# Designing a minibinder for a Persicobacter N-acetyltransferase

How does a small protein cover a hydrophobic patch bordered by charges? This site on an N-acetyltransferase from Persicobacter places phenylalanine, isoleucine, leucine and valine among glutamates, aspartates and arginines. A binder must fit the nonpolar surface while leaving the charged groups either a partner or access to water.

Target sequence: MMEKRKIEQIHPVLCHRIRQQVMWPDQPLSFVQLDQDEEGIHHGYYTEDKLVGVLSWFFEDGKAQFRKFAVLPEFQSKGIGTELLTYGLDEMRRLSVKQVWCNARIEKSDFYTRFGLERTTERFQRKGKEYVIMRMNLT

Starting binder, 77 residues: MSEKMKEALRELEKQARKKIKYFRKLPGIKFTDEEIYRYFRGYSRYVLVEEYPFSPEEIELAERLLKEMFERLLKEQ

The two are predicted to dock like this:
């Protein structure tokens, strides 16, 4: 049972460690660093004072993109991803963001539909993985 | 106050100015001053707690000074 849970704004360096472990374990930390990390908002999910999940948000033209959504493997399938994305979406609604979007891995895209994101026809491959762009209007 | 602490506060002030300017100017999205401070605080705590690091007593002093500095910067703009 995870009794003590919180979501905080965190420094992007903390995101890099989690991103690498979950998404690209065979790549150096620089591989998961984003040029816009200094301008993004980074959310960290803590349970029992351990950082176990991360999600980053970037803003342009009244829209918000979320990227690098990752939960440590031993903490997956426990609702943490749902809590973290729900928190982020609530923040975007409060900020009056007009649309949220992401580049979703195809095999993970069903998860995002539960929150109201819809797959577009835009697909692409990058670094050996296939993605679809997903969007949701908030207003 | 130590030379390292003075350096850290100087660099964190630069970061605070950058964050205030960036988030206040985003088209179509308006962050409150409290939200911008919260993002800055997450950034500054990592610097104080993990990067240097500083002692708990030093961190308590630094956070008080940084909050006062942030409030001053918000009024300048």
């Amino acid at each position: 049972m995870m009794e003590k849970r919180k979501i905080e704004q965190i420094h992007p360096v903390l995101c890099h460690r989690i991103r690498q472990q979950v998404m690209w374990p065979d790549q150096p930390l620089s591989f998961v660093q984003l040029d816009q990390d200094e301008e993004g908002i980074h959310h960290g999910y803590y349970t029992e004072d351990k950082l176990v999940g991360v999600l980053s948000w970037f803003f342009e033209d009244g829209k918000a993109q979320f990227r690098k959504f990752a939960v440590l493997p031993e903490f997956q399938s426990k609702g943490i991803g749902t809590e973290l994305l729900t928190y982020g979406l609530d923040e975007m609604r409060r900020l009056s963001v007009k649309q949220v979007w992401c580049n979703a891995r195809i095999e993970k895209s069903d998860f995002y539909t539960r929150f109201g994101l819809e797959r577009t026809t835009e697909r692409f491959q990058r670094k050996g993985k296939e993605y679809v762009i997903m969007r949701m209007n908030l207003t | 106050m130590s030379e390292k602490m003075k350096e850290a506060l100087r660099e964190l002030e630069k970061q605070a100015r950058k964050k205030i300017k960036y988030f206040r100017k985003l088209p179509g999205i308006k962050f409150t001053d409290e939200e911008i401070y919260r993002y800055f605080r997450g950034y500054s705590r990592y610097v104080l707690v993990e990067e240097y690091p500083f002692s708990p007593e030093e961190i308590e002093l630094a956070e008080r000074l940084l909050k006062e500095m942030f409030e001053r910067l918000l009024k300048e703009q």

All structures and binding outcomes described here come from computation, not measurement. Each variant mutates the running best binder, initially the starting design, and is compared with it.

## 1. R38Q/Y39P/E50L

What follows from R38Q/Y39P/E50L, all in binder helix 2?

Result: Predicted affinity decreases sharply. In the starting binder, R38 and E50 form salt bridges with target E91 and R17 respectively, and Y39 rests against target Q9 and I41. The variant cannot be placed reliably. Proline may disrupt the helix, but its effect is inseparable from the removal of the charges.

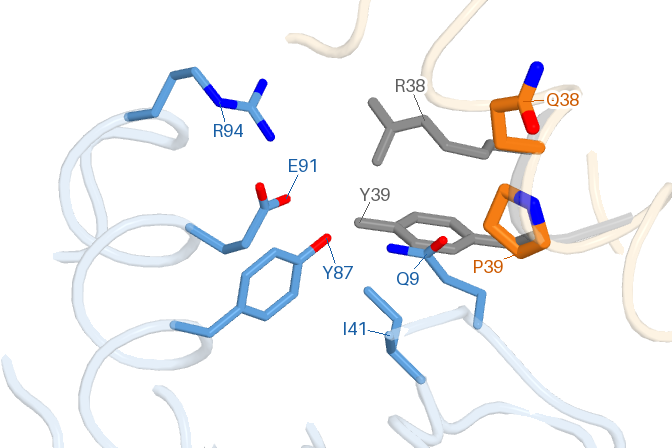
Y39P and R38Q, overlaid on the earlier pose near target Q9, I41 and E91, with old side chains gray, new ones orange and target residues blue. The close-ups each come from a single predicted structure, whose polar contacts are dashed; only those that persist from model to model count as bonds in the text.

## 2. F23A/L26R/G28A

How does F23A/L26R/G28A, in helix 1 and the following loop, fare?

Result: Predicted binding is about the same, and the starting design stays. Binder position 23 loses its packing against target I41, while A28 only grazes the surface. Binder R26 keeps leucine's contact with target F59 and adds a salt bridge and a hydrogen bond to target E39, the latter to its backbone. Binder K18 and Y22 also engage target E38, so polar gains may offset the lost packing.

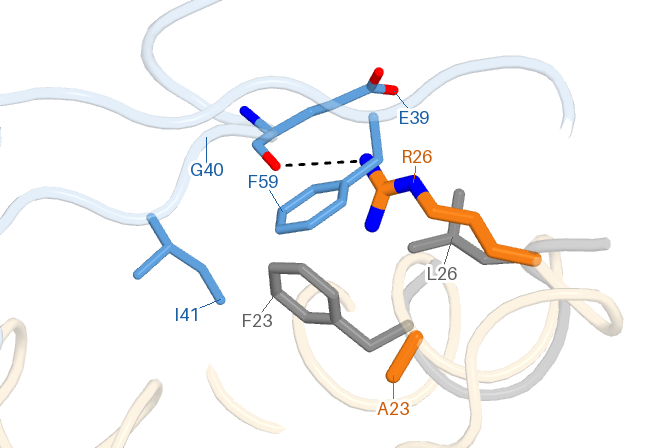
L26R and F23A beside target E39, I41 and F59.

## 3. Y22R/E35Q/E60K

Y22R/E35Q/E60K makes each of the three helices more positive. What happens?

Result: The calculation shows no clear preference, so nothing is carried forward. Binder R22 lies against target E39 as tyrosine did. Binder Q35 gives up a salt bridge with target R94, but escapes the like charge of target E91 and touches target L95, perhaps an even trade. Binder position 60 makes no lasting contact in either form.

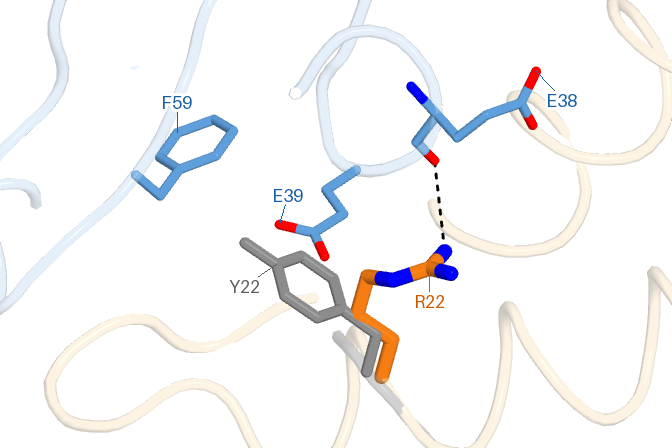
Y22R near target E38, E39 and F59.

## 4. K19H/F31W

What does K19H/F31W do, with histidine in helix 1 and tryptophan in the loop?

Result: The variant is strongly disfavored by the calculation. Binder K19 only brushes target E38, whereas binder F31 sits against target I41, F59 and L95. No dependable pose emerges after mutation. Tryptophan may be too bulky for this patch, although it is not tested alone.

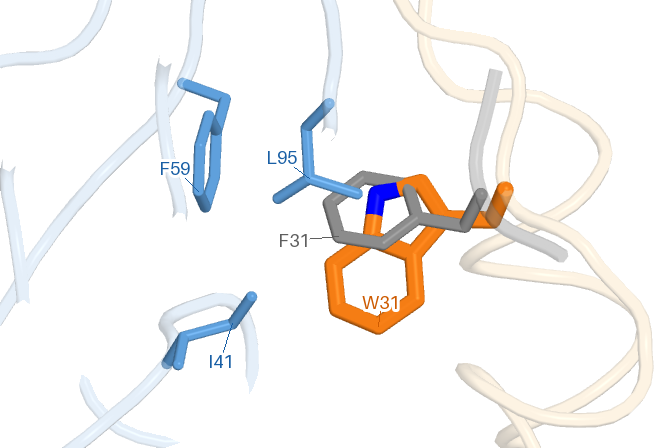
F31W with target I41, F59 and L95.

## 5. F23R/E35A/E50M

How does the model respond to F23R/E35A/E50M in helices 1 and 2?

Result: The modelled interaction gets much weaker, and the binder's placement becomes uncertain. A charged arginine replaces the ring that covered target I41, and the acidic partners of target R94 and R17 disappear. Any of these changes could contribute.

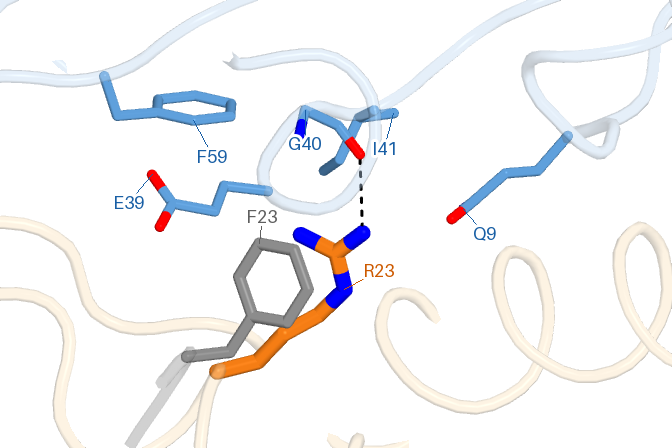
F23R near target E39, I41 and F59.

## 6. Y22F/R38M

Y22F/R38M removes a hydroxyl from helix 1 and a charge from helix 2. What is the effect?

Result: The pair is predicted to diminish binding greatly. Originally, binder Y22 leans on target E39, and binder R38 touches target Q9 and pairs with target E91. Methionine may suit these polar surroundings poorly, but there is no trustworthy pose to check, and Y22F may share the responsibility.

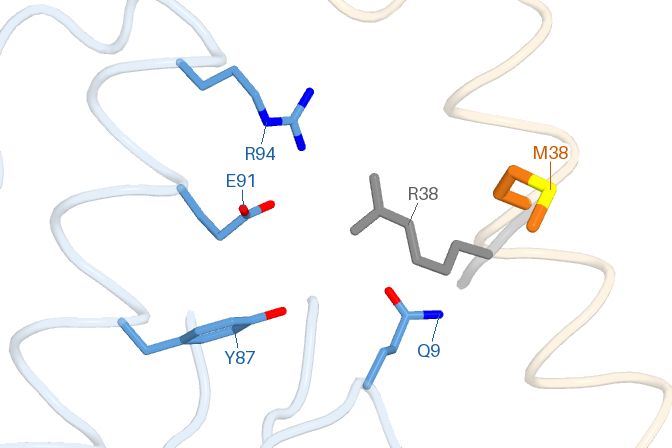
R38M among target Q9, Y87, E91 and R94.

## 7. L26K/E35D

What comes of L26K/E35D, a lysine in the loop and a shorter acid in helix 2?

Result: Predicted affinity increases greatly, and this becomes the running best. Binder K26 still lies against target F59 and now hydrogen-bonds to its backbone, as lysine's hydrocarbon stem and polar tip allow. Binder D35 keeps the salt bridge with target R94 without glutamate's packing there, and remains near target E91.

Elsewhere, binder Q15 gains a hydrogen bond to target E38, and binder F23 and K30 settle against target F59 and S96 respectively. The interface may fit better overall, but neither mutation can be credited alone.

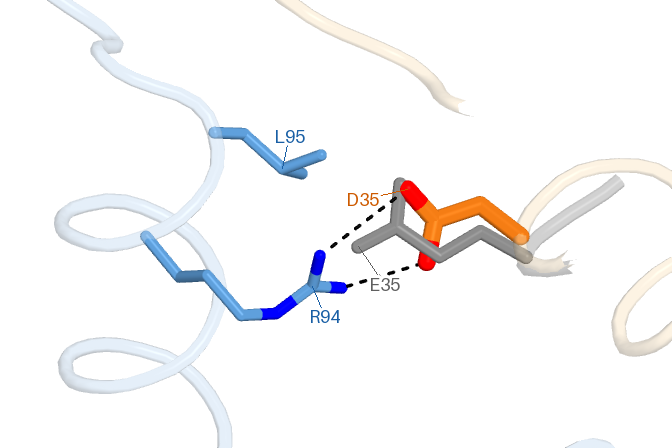
E35D beside target R94 and L95.

## 8. F23L/I29T

With K26 and D35 now in the binder, how do the smaller side chains of F23L/I29T perform?

Result: Modelled binding falls steeply. Binder L23 loses phenylalanine's contacts with target I41 and F59. In the binder loop, I29 fitted against target F59, G62 and V97, whereas T29 merely skims the patch. A new backbone hydrogen bond between binder P27 and target G62 apparently cannot make up for the lost nonpolar packing.

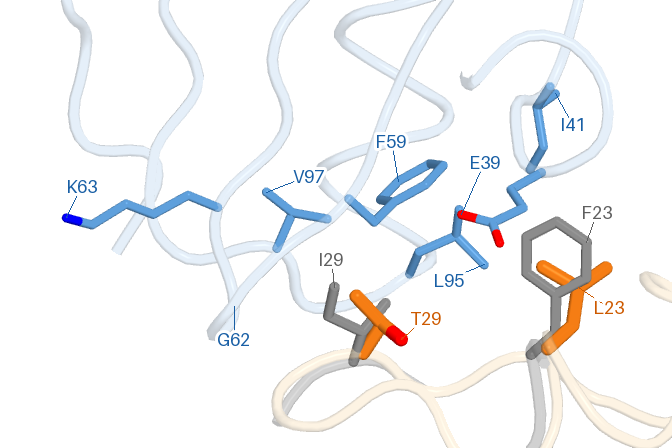
I29T and F23L near target I41, F59, G62 and V97.

## 9. K30S/Y43A

What happens when K30S/Y43A trims side chains in the loop and helix 2?

Result: Predicted affinity decreases. Binder S30 preserves a backbone hydrogen bond with target L95, and its packing shifts from target S96 to L95. Binder A43 still touches target H11 but loses tyrosine's contact with target P12. Hydrogen bonds from binder Q15 to target E38 and binder Y46 to target R17 also vanish, so the cost may be spread out.

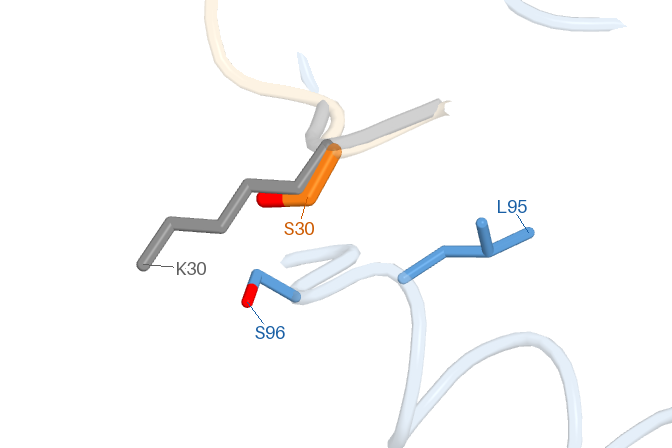
K30S next to target L95 and S96.

## 10. D35Y/R38K

How does D35Y/R38K, in helix 2, compare?

Result: The modelled interaction is essentially unchanged, and the running best stays. The salt bridges to target R94 and E91 are lost, and binder K38 scarcely reaches target Q9. Binder Y35, however, spreads across target Q9, I41, E91 and L95. Packing seems able to substitute for charge pairing here.

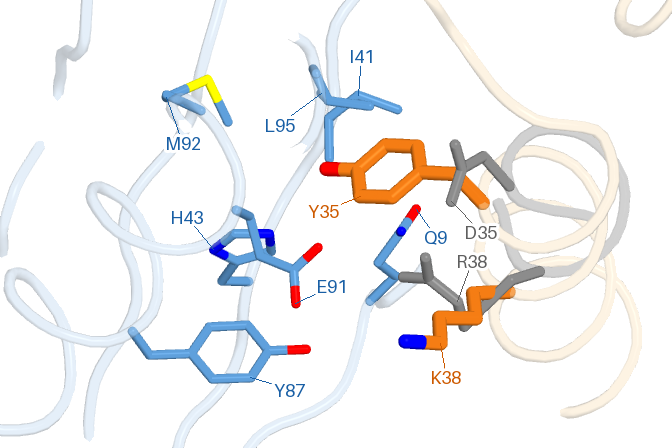
D35Y and R38K with target Q9, I41, E91 and L95.

## 11. G28D/D35W

G28D/D35W puts an acid in the loop and tryptophan in helix 2. What follows?

Result: The calculation strongly disfavors it and finds no convincing pose. Binder G28 had only glancing contact with target L95 and S96, while binder D35 paired with target R94. Losing that bridge was tolerated in variant 10, so tryptophan's bulk or the replacement of a flexible glycine is a likelier cause.

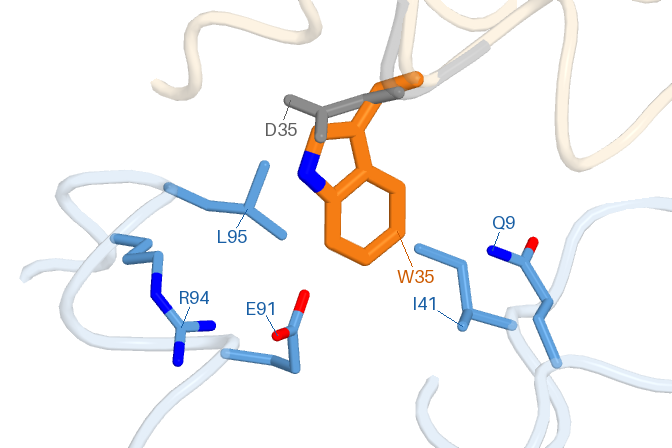
D35W near target I41, E91, R94 and L95.

## 12. D35M/Y46I/E50N

What does D35M/Y46I/E50N do along helix 2?

Result: Expected binding drops heavily. The mutations remove the acids paired with target R94 and R17, along with binder Y46, which covered target H11, V13 and L14 and hydrogen-bonded to target R17. The new contacts are too uncertain to show which loss matters most.

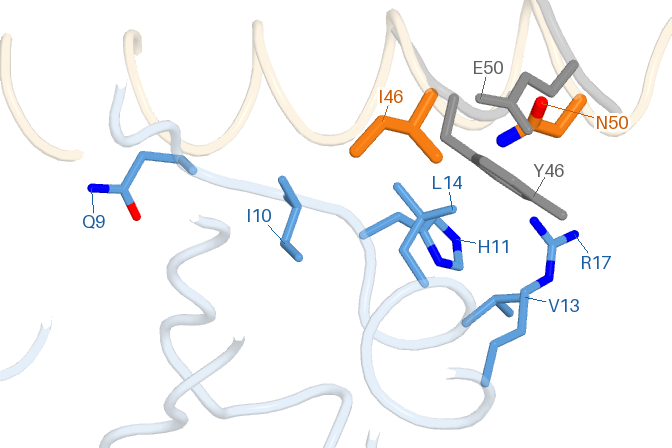
Y46I and E50N, overlaid on the earlier pose beside target H11, V13, L14 and R17.

## 13. K26Q/I29L/Y43K

Where does K26Q/I29L/Y43K, in the loop and helix 2, leave the design?

Result: The modelled interaction gets weaker. Binder L29 retains isoleucine's contacts, but Q26 loses the hydrogen bond and most of the contact with target F59. Binder K43 stays on target H11, trading target P12 for a salt bridge with target E38. Meanwhile, binder Y46 and E50 lose their bonds to target R17, and binder Q15 its bond to target E38. These losses plausibly outweigh the new bridge.

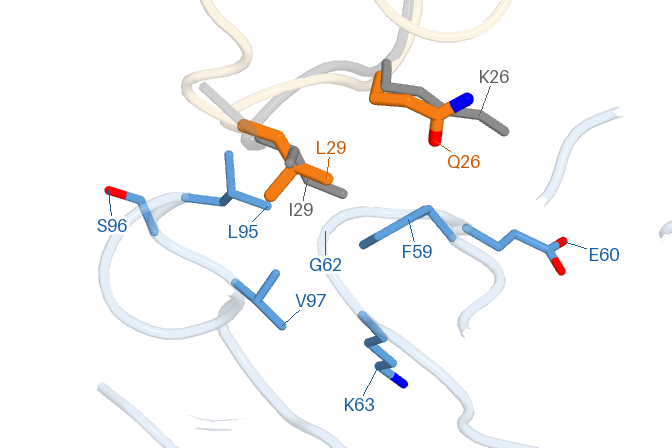
I29L and K26Q near target F59, G62 and V97.

## 14. F31M/Y39F

How does F31M/Y39F fare, with nonpolar replacements in the loop and helix 2?

Result: There is a large decrease in predicted affinity. Binder F39 keeps tyrosine's packing on target Q9 and I41 and adds a backbone hydrogen bond to that glutamine. Binder M31 reaches target F59 and L95 but no longer I41, and binder I29 slips off target G62 and V97. This suggests that the ring at binder position 31 helps seat the loop, though the mutation is not isolated.

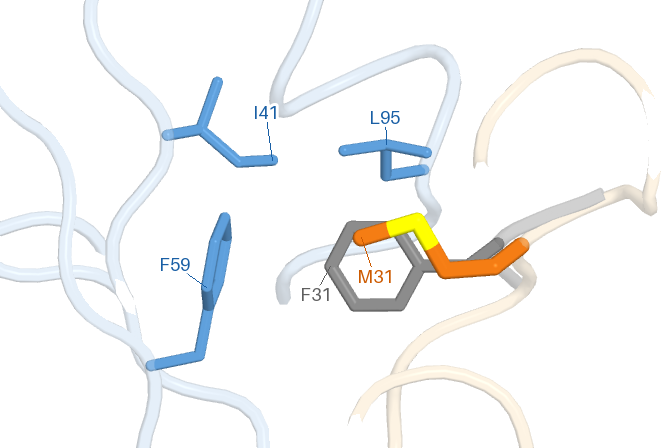
F31M with target I41, F59 and L95.

## 15. K26L/Y43F

K26L/Y43F restores the loop's original leucine and removes a hydroxyl from helix 2. What is the outcome?

Result: Predicted affinity holds about level, and the running best is retained. Binder L26 touches target F59 without the hydrogen bond, F43 keeps target H11 but not P12, and binder K30 loses its contacts with target L95 and S96. The contacts do not explain the lack of a penalty, but lysine appears dispensable at binder position 26 in this combination.

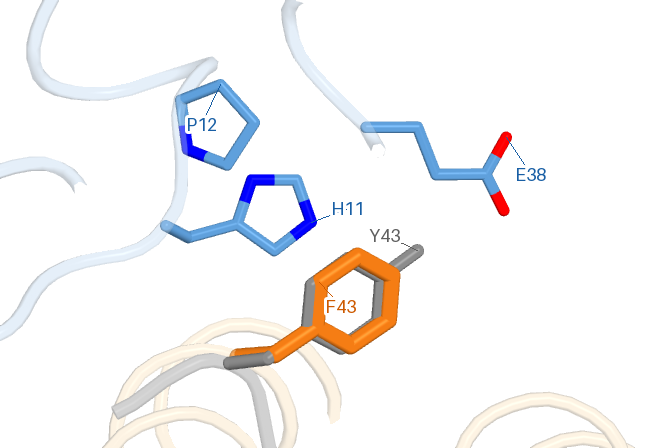
Y43F beside target H11, P12 and E38.

## 16. K30P/D35M/E50I

What happens when K30P/D35M/E50I replaces charges in the loop and helix 2 with nonpolar residues?

Result: The combination is predicted to diminish binding severely, leaving no well-defined pose. The binder loses the acids that paired with target R94 and R17. Proline also restricts the backbone where binder K30 hydrogen-bonded to target L95, which may add to the cost.

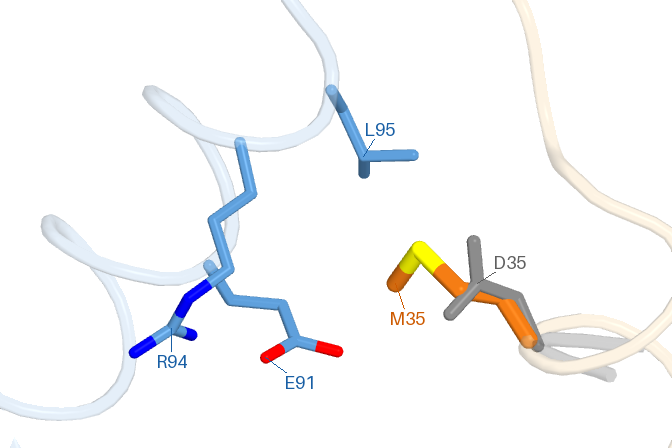
D35M near target E91, R94 and L95.

## 17. P27K/K30G/Y39V

What is the effect of P27K/K30G/Y39V, in the loop and helix 2?

Result: The variant is favored by the calculation and becomes the running best. Binder K27, like the proline it replaces, only grazes the target. Binder G30 gives up packing on target S96 but keeps the backbone hydrogen bond with target L95. Binder V39 stays against target I41 and exchanges packing on target Q9 for a backbone hydrogen bond to it.

That bond also appears in variants 10 and 14 without a gain, so it is an incomplete explanation. A more flexible loop may help, but the mutations are not separated.

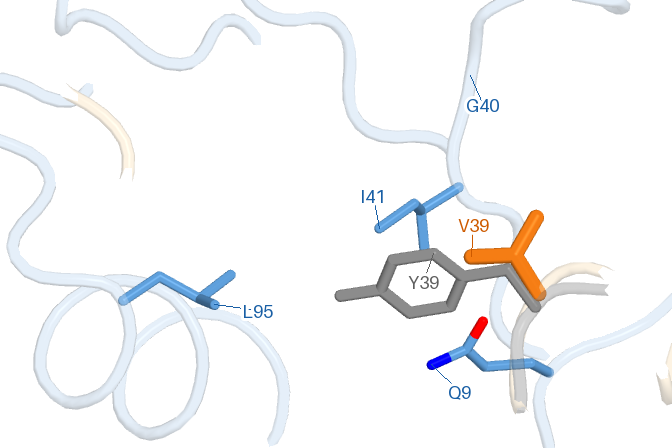
Y39V with target Q9, G40, I41 and L95.

## The final design

Variant 17 is the overall best. It carries L26K/P27K/K30G/E35D/Y39V relative to the start, and its predicted binding is much stronger.

Final sequence: MSEKMKEALRELEKQARKKIKYFRKKKGIGFTDEDIYRVFRGYSRYVLVEEYPFSPEEIELAERLLKEMFERLLKEQ

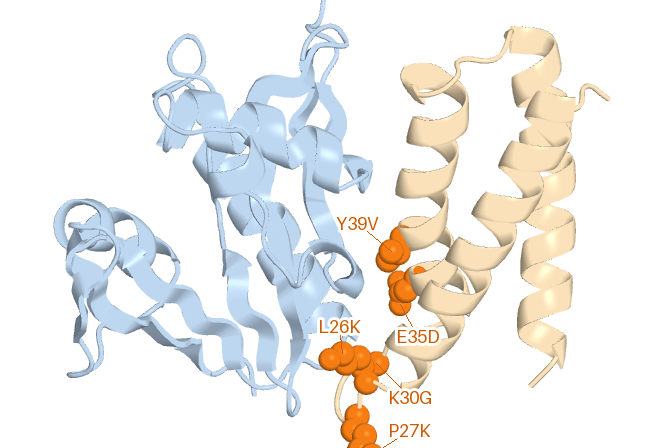
The final complex, with the target pale blue, the binder pale orange and side chains that differ from the start as orange spheres.

## What this target wants from a binder

The predictions favor close hydrophobic coverage of target I41, F59, L95 and V97 by binder F23, I29 and F31. Phenylalanine looks best at binder position 31, and a sizable aliphatic residue at 29. Loss of binder F23 is tolerated only in a variant that gains polar side-chain contacts nearby. Valine suffices at binder position 39, and glycine at 30, where the hydrogen bond uses the backbone.

Along helix 2, the favored designs keep aromatic binder residues at 43 and 46 over target H11 to L14, and binder E50 opposite target R17. Lysine at binder position 26 with aspartate at 35 gives the largest predicted gain, although leucine at 26 and tyrosine at 35 are each tolerated in other combinations. Every tolerated variant has arginine or lysine at binder position 38.

The calculations disfavor combinations that thin the hydrophobic cluster, put tryptophan at binder position 31 or 35, introduce proline at 30 or 39, or remove the charge at 38 or 50. Because every variant carries several mutations, these preferences remain inferences about the individual positions.